The surface covered by this nanobody is a patch of helices and connecting loops on caspase-1-A-like from Acipenseroidei. It is largely polar, with several lysines, an arginine and some glutamates alongside a little exposed hydrocarbon.

Target sequence: MYLFSHAVFFSVCRSSQPPVQRLMAMRKDFIEGVNVSVIGSLLDDLLQIRVLNDSEVEAVKQGETCTSAKARNLIDMVRKKGSEASKALLSKLEKRDPMFYKSLETV

Starting nanobody: QVQLAETGGGLVQPGGARTLSCAASESIAGFSLMGWYRQAPGKPRELVAEITSDGYRNYGDSLKGRFTISRDNAANTVNLQMNNLAPEDTALYYCNAVLWLEDGALEYWGQGTQVTVSS

In silico complex, binder last:
Amino acid sequence: MYLFSHAVFFSVCRSSQPPVQRLMAMRKDFIEGVNVSVIGSLLDDLLQIRVLNDSEVEAVKQGETCTSAKARNLIDMVRKKGSEASKALLSKLEKRDPMFYKSLETV
Amino acid sequence: QVQLAETGGGLVQPGGARTLSCAASESIAGFSLMGWYRQAPGKPRELVAEITSDGYRNYGDSLKGRFTISRDNAANTVNLQMNNLAPEDTALYYCNAVLWLEDGALEYWGQGTQVTVSS
Repeated sequence: MYLFSHAVFFSVCRSSQPPVQRLMAMRKDFIEGVNVSVIGSLLDDLLQIRVLNDSEVEAVKQGETCTSAKARNLIDMVRKKGSEASKALLSKLEKRDPMFYKSLETV
Repeated sequence: QVQLAETGGGLVQPGGARTLSCAASESIAGFSLMGWYRQAPGKPRELVAEITSDGYRNYGDSLKGRFTISRDNAANTVNLQMNNLAPEDTALYYCNAVLWLEDGALEYWGQGTQVTVSS
């Protein structure tokens, strides 16, 4: 019983970890699964609240041509900015693509 | 409500150094992002440096490591160390603070301090 509980406890602890660690845990699945329209919406949302600036948004939009490279640049850039920026990305992703967000949290 | 006050501006010779300080009327730990912008006459305002509450630093593209932003929690200031100043650094320097909210942001600006680099 408690071997099973130990594994569940680790999963729950990871789910309640700081936003930076949550972004790292979902990084691969985010990069592989996010669609380009959601990336565009996230860039708009993060620019509006000043988590990203114009130069950073242009780097994601024009610096890479494929969706996965754009996603990698976006999630890595936000993660490096710290916990509040990471929390903002998680919040905006949940609003913009709630089913995708749920899949990232439950897998 | 929130007031930001810049100090440290003035006239400086080329190659010189100067530190700007931004004092806030509230704890700087309460802001998501603080930073420095500058505006020369006839030019758009541009990012010089910014620092997040977690200490991540970001700099404007053309500064080449000459400027360093730091947070002094004891003095409740955000400081900009500027080295090897050149005439093109002449501008009005503004302090900026941002609080990220769930559905928006609150943004605050200081009145600016002039830095003039001349020979």

Numbering runs sequentially along each chain and follows no antibody scheme. Every structure and binding outcome here is predicted, and none is measured.

At the start, the binder's CDR2 lies against the target's K80 to S83 stretch, while CDR3 covers the target's I49 to V51 and reaches its K92 and K95. Each mutant is built on the template, meaning the best design so far, and compared with it.

What does A105Y do in CDR3? The mutant is predicted to bind better and becomes the template. Alanine rests against the target's I49, whereas tyrosine reaches R50 as well, and its broad ring probably buries more surface. Nearby contacts also shift: the binder's D103 gains a salt bridge to the target's K92, its W100 moves a hydrogen bond from the target's I49 backbone to that of R50, and its N96 loses a hydrogen bond to R50.

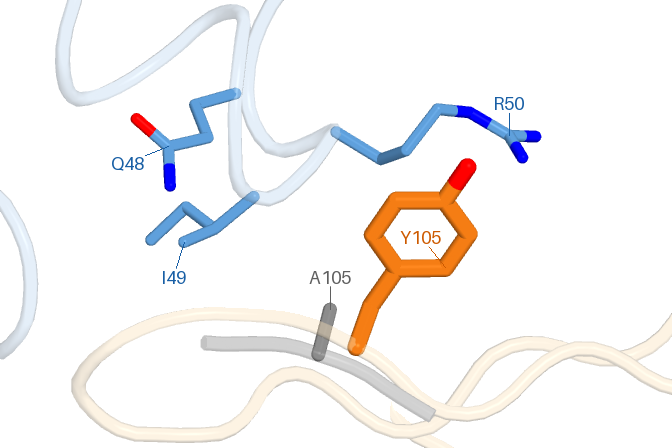
A105Y beside the target's Q48, I49 and R50, with the old side chain gray, the new one orange and target residues blue. These views use one predicted model apiece and draw its polar contacts as dashes; only those that persist from model to model count as bonds in the text.

How do N58T in CDR2 and W100F in CDR3 fare together? They come out ahead in the prediction, and both are kept. Threonine gives up a hydrogen bond to the target's E56 and only grazes the surface. Phenylalanine still sits against the target's R50, V51 and E84, though it loses the A85 contact and tryptophan's hydrogen bond. The binder's N96 regains its bond to R50. This mutant alone cannot divide the credit.

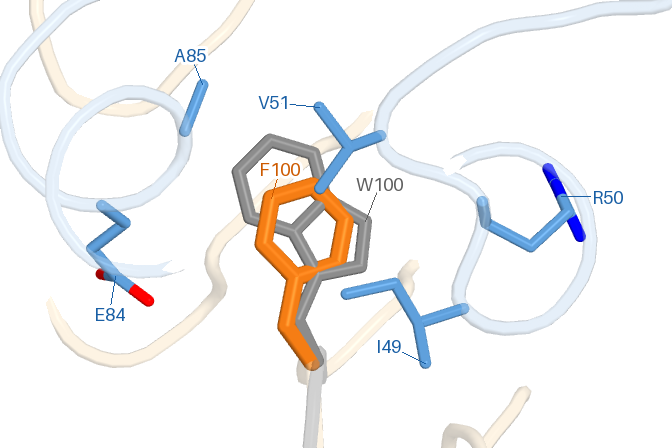
W100F with the target's I49, R50, V51, E84 and A85.

What about D54S in CDR2 with E102H in CDR3? Predicted binding is far worse. In the template, D54 hydrogen-bonds to the side chain and backbone of the target's S83, and E102 forms a salt bridge with the target's K95. The mutant cannot be placed reliably, and the loss of either carboxylate could be responsible.

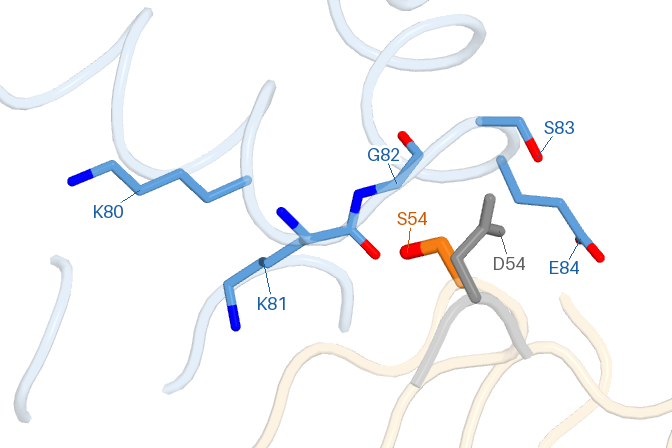
D54S laid onto the template's pose, near the target's K80 to E84.

How does D103F affect CDR3? A much weaker binder is expected, with no dependable placement. Aspartate pairs with the target's K92 while its backbone bonds to the target's Q48. A phenyl ring cannot complement the lysine's charge, which may explain the drop.

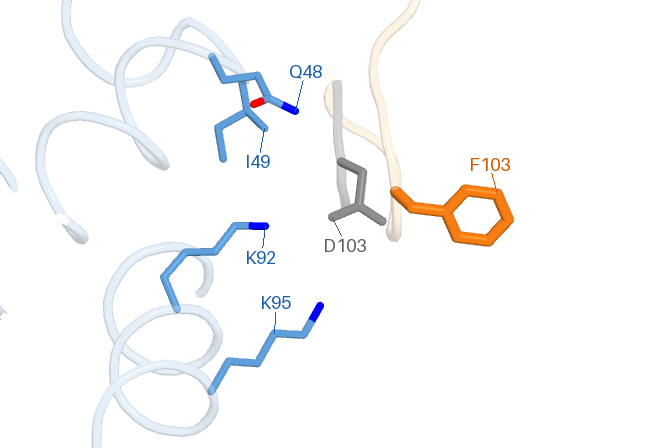
D103F laid onto the template's pose, with the target's Q48, I49, K92 and K95.

What if CDR2 takes both E50W and T52Y? This mutant falls far behind in the prediction and finds no clear pose. It removes a possible repulsion between the binder's E50 and the target's E56, but also the threonine that touches the target's K81 and bonds to its backbone. The large rings may not fit, though neither is tested alone.

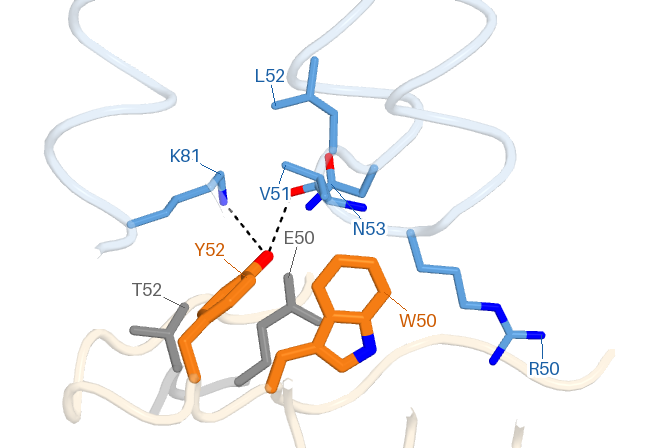
E50W and T52Y with the target's R50 to N53 and K81.

Where does F100V lead? The mutant is predicted to bind far worse. The CDR3 phenylalanine spans the target's R50, V51 and E84, whereas valine leans on I49 instead. Tryptophan also covers that broader patch, so the position seems to need the reach of a ring as well as hydrophobic character.

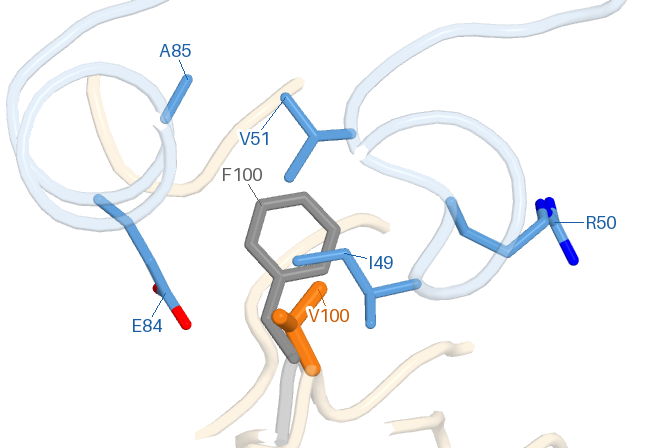
F100V with the target's I49, R50, V51, E84 and A85.

What comes of pairing Y56L in CDR2 with D103N in CDR3? The prediction puts this pair far behind and leaves its pose uncertain. The template's tyrosine lies against the target's K80 and K81, and leucine lacks its flat face. Asparagine resembles aspartate in shape but cannot form the salt bridge to the target's K92. Either change could be costly.

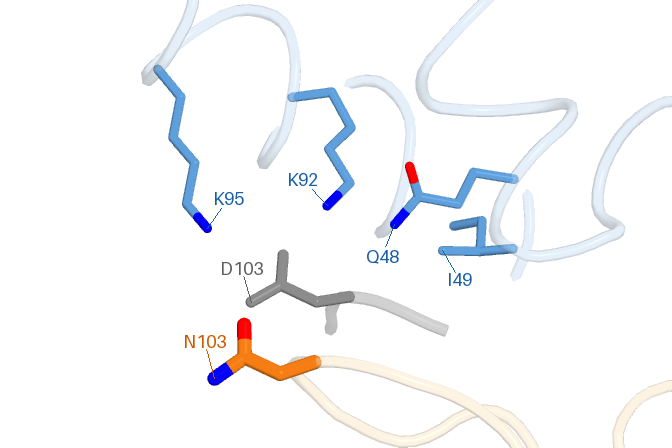
D103N laid onto the template's pose, with the target's Q48, I49, K92 and K95.

What happens when T58N returns the starting residue to CDR2? The mutant is expected to be a weaker binder. Asparagine recovers its hydrogen bond to the target's E56, while threonine merely brushes the target's N53, E56 and K81. Threonine therefore earns some credit of its own, although these contacts do not explain why. An added hydrogen bond is not automatically a gain.

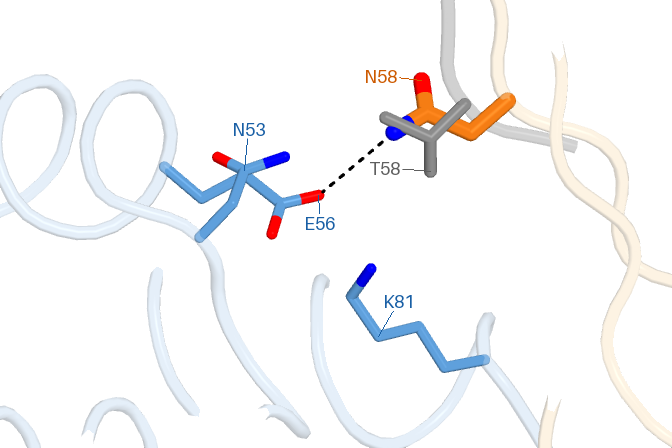
T58N with the target's N53, E56 and K81.

How does CDR3 respond to E102Y with Y105F? The pair comes out behind in the prediction. Position 102 keeps its backbone bond to the target's K92 but loses the salt bridge to K95. Phenylalanine at 105 covers the target's I49 and R50 as tyrosine does. The lost charge pair is a plausible cause, but the missing hydroxyl may matter too.

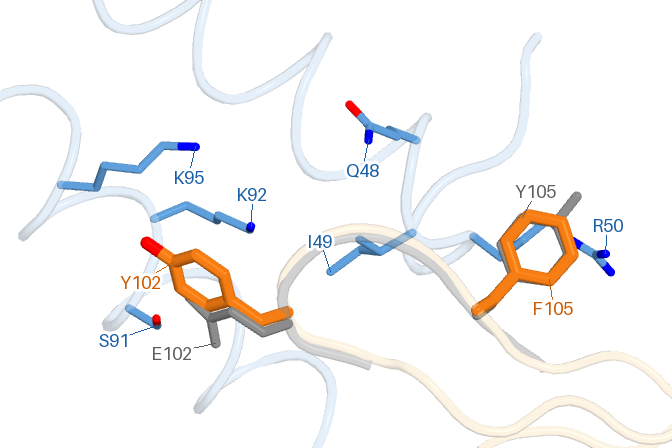
E102Y and Y105F with the target's Q48, I49, R50, S91, K92 and K95.

And Y105W? It is predicted to bind far worse, with no trustworthy pose. Tyrosine lies across the target's I49 and R50, and the larger indole may be too bulky for that spot. The benefit of growing from alanine apparently has a limit.

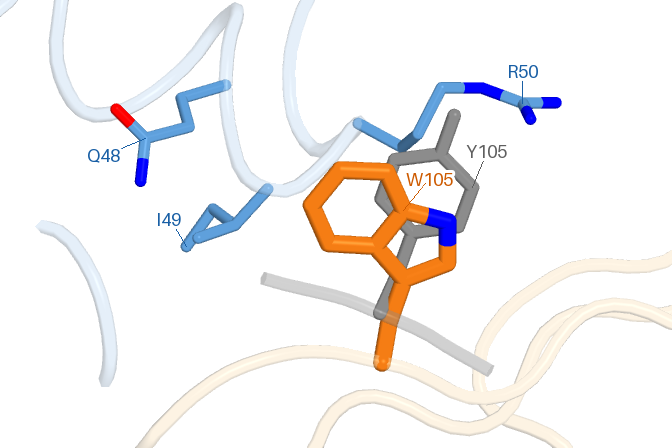
Y105W laid onto the template's pose, with the target's Q48, I49 and R50.

What is the effect of Y56T in CDR2? A far weaker binder is expected, and its position on the target is unresolved. Aromatic rings pack well along the hydrocarbon stems of lysines, and threonine is probably too short to replace tyrosine against the target's K80 and K81.

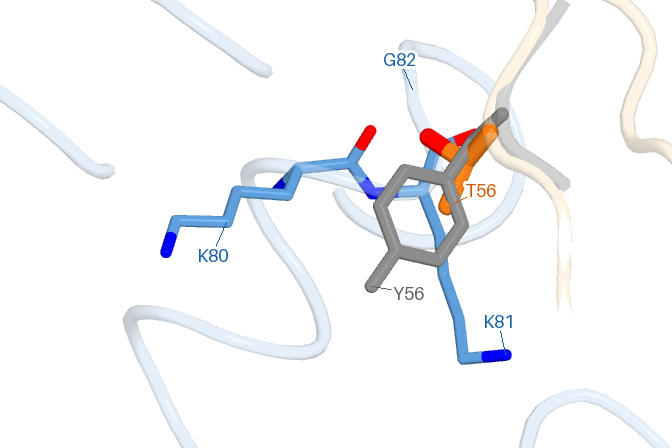
Y56T laid onto the template's pose, with the target's K80, K81 and G82.

How does L33V in CDR1 compare? Predicted binding is worse. Leucine just reaches the target's R50, and valine makes no lasting contact. So faint a touch explains little, although the shorter, branched side chain might also support neighbouring binder residues less well.

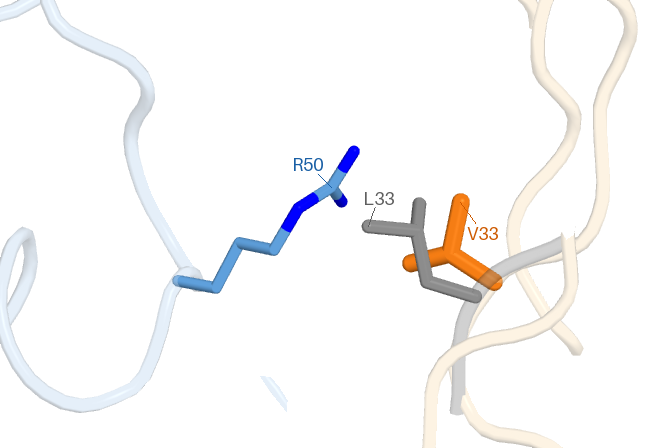
L33V with the target's R50.

What does G104S do in CDR3? It comes out ahead in the prediction and joins the template. Glycine and serine both skim the target's Q48 and I49, so the contacts do not account for the gain. One possibility is that serine, with less backbone freedom, steadies the loop.

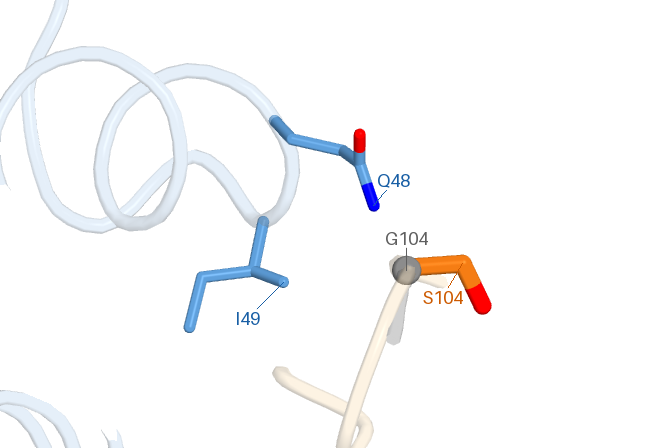
G104S with the target's Q48 and I49.

What about S53G in CDR2? The mutant is predicted to bind about as well as the template, which stays unchanged. Serine hydrogen-bonds to the target's E84 and glycine has no persistent contact, so that bond appears dispensable.

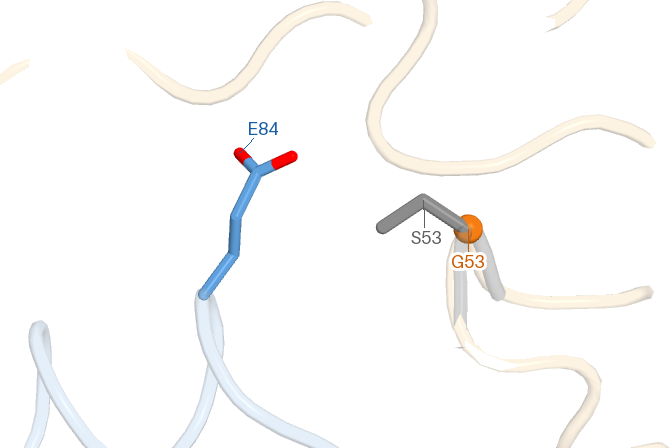
S53G with the target's E84.

How does A29L fare in CDR1? The prediction is essentially level, and alanine stays. Neither side chain holds a contact with the target, so the extra hydrocarbon presumably has nothing there to cover.

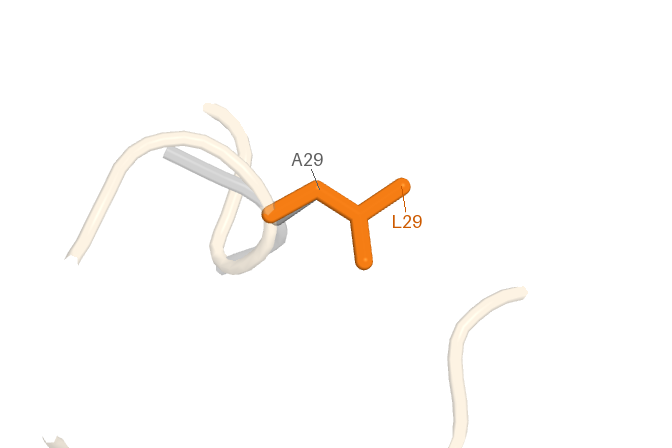
A29L, with no target residue close enough to be drawn.

What follows from D103S in CDR3? Expected binding is far weaker, and no reliable pose emerges. Serine is small and polar, but it cannot replace the salt bridge to the target's K92. Since small and bulky replacements both fare badly, the missing charge is the likeliest common cause.

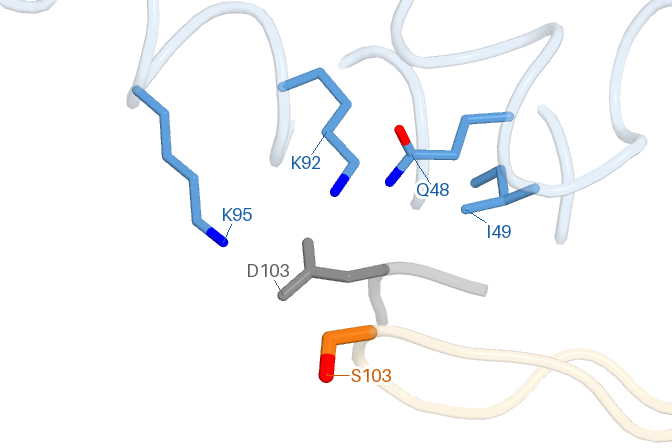
D103S laid onto the template's pose, with the target's Q48, I49, K92 and K95.

What if Y56S in CDR2 is combined with V98E in CDR3? The mutant lands far behind in the prediction and adopts a different pose. Serine loses tyrosine's contacts with the target's K80 and K81. Valine rests on the target's R50, whereas glutamate pairs with K92 and K95. These salt bridges belong to a rearranged complex and evidently do not make up for what is lost.

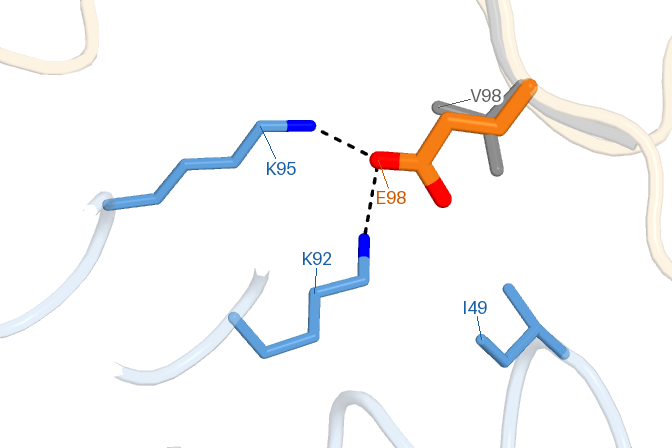
V98E with the old binder laid onto the new pose, near the target's I49, K92 and K95.

How does L33M affect CDR1? Predicted binding is about the same, and leucine is retained. Methionine keeps the light touch on the target's R50, while the binder's S53 loses its bond to the target's E84. Set beside the valine result, this suggests that position 33 needs some length.

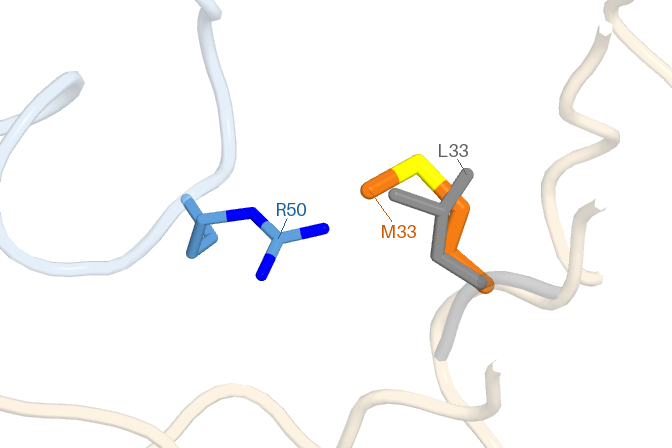
L33M with the target's R50.

The best design overall carries N58T, W100F, G104S and A105Y. It is predicted to bind far better than the starting nanobody, and its interface is modelled with confidence.

Final sequence: QVQLAETGGGLVQPGGARTLSCAASESIAGFSLMGWYRQAPGKPRELVAEITSDGYRTYGDSLKGRFTISRDNAANTVNLQMNNLAPEDTALYYCNAVLFLEDSYLEYWGQGTQVTVSS

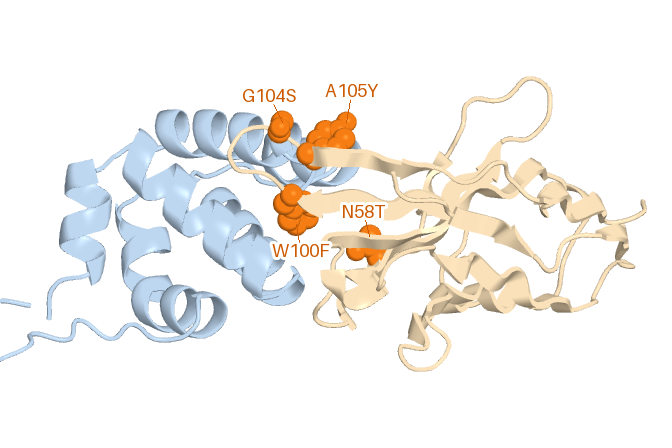
The whole final complex, with the target pale blue, the binder pale orange and side chains that differ from the start as orange spheres.

Against this target, the predictions favor aromatic rings of suitable size at the binder's positions 56, 100 and 105: tyrosine along the target's K80 and K81, phenylalanine over its R50, V51 and E84, and tyrosine across its I49 and R50. The binder's Y37, V98 and E107 further surround that arginine with hydrogen bonding, packing and a salt bridge.

They also favor acidic side chains facing the target's K92 and K95, most clearly the binder's D103 and probably E102. The binder's small polar T52 and D54 suit the target's K81 to S83 stretch, though the evidence comes from paired changes. Threonine at binder position 58, serine at 104 and leucine or methionine at 33 are preferred despite little direct contact. The changes to avoid are neutralizing 103, shrinking the rings at 56 or 100, placing tryptophan at 105, and putting large rings at both 50 and 52.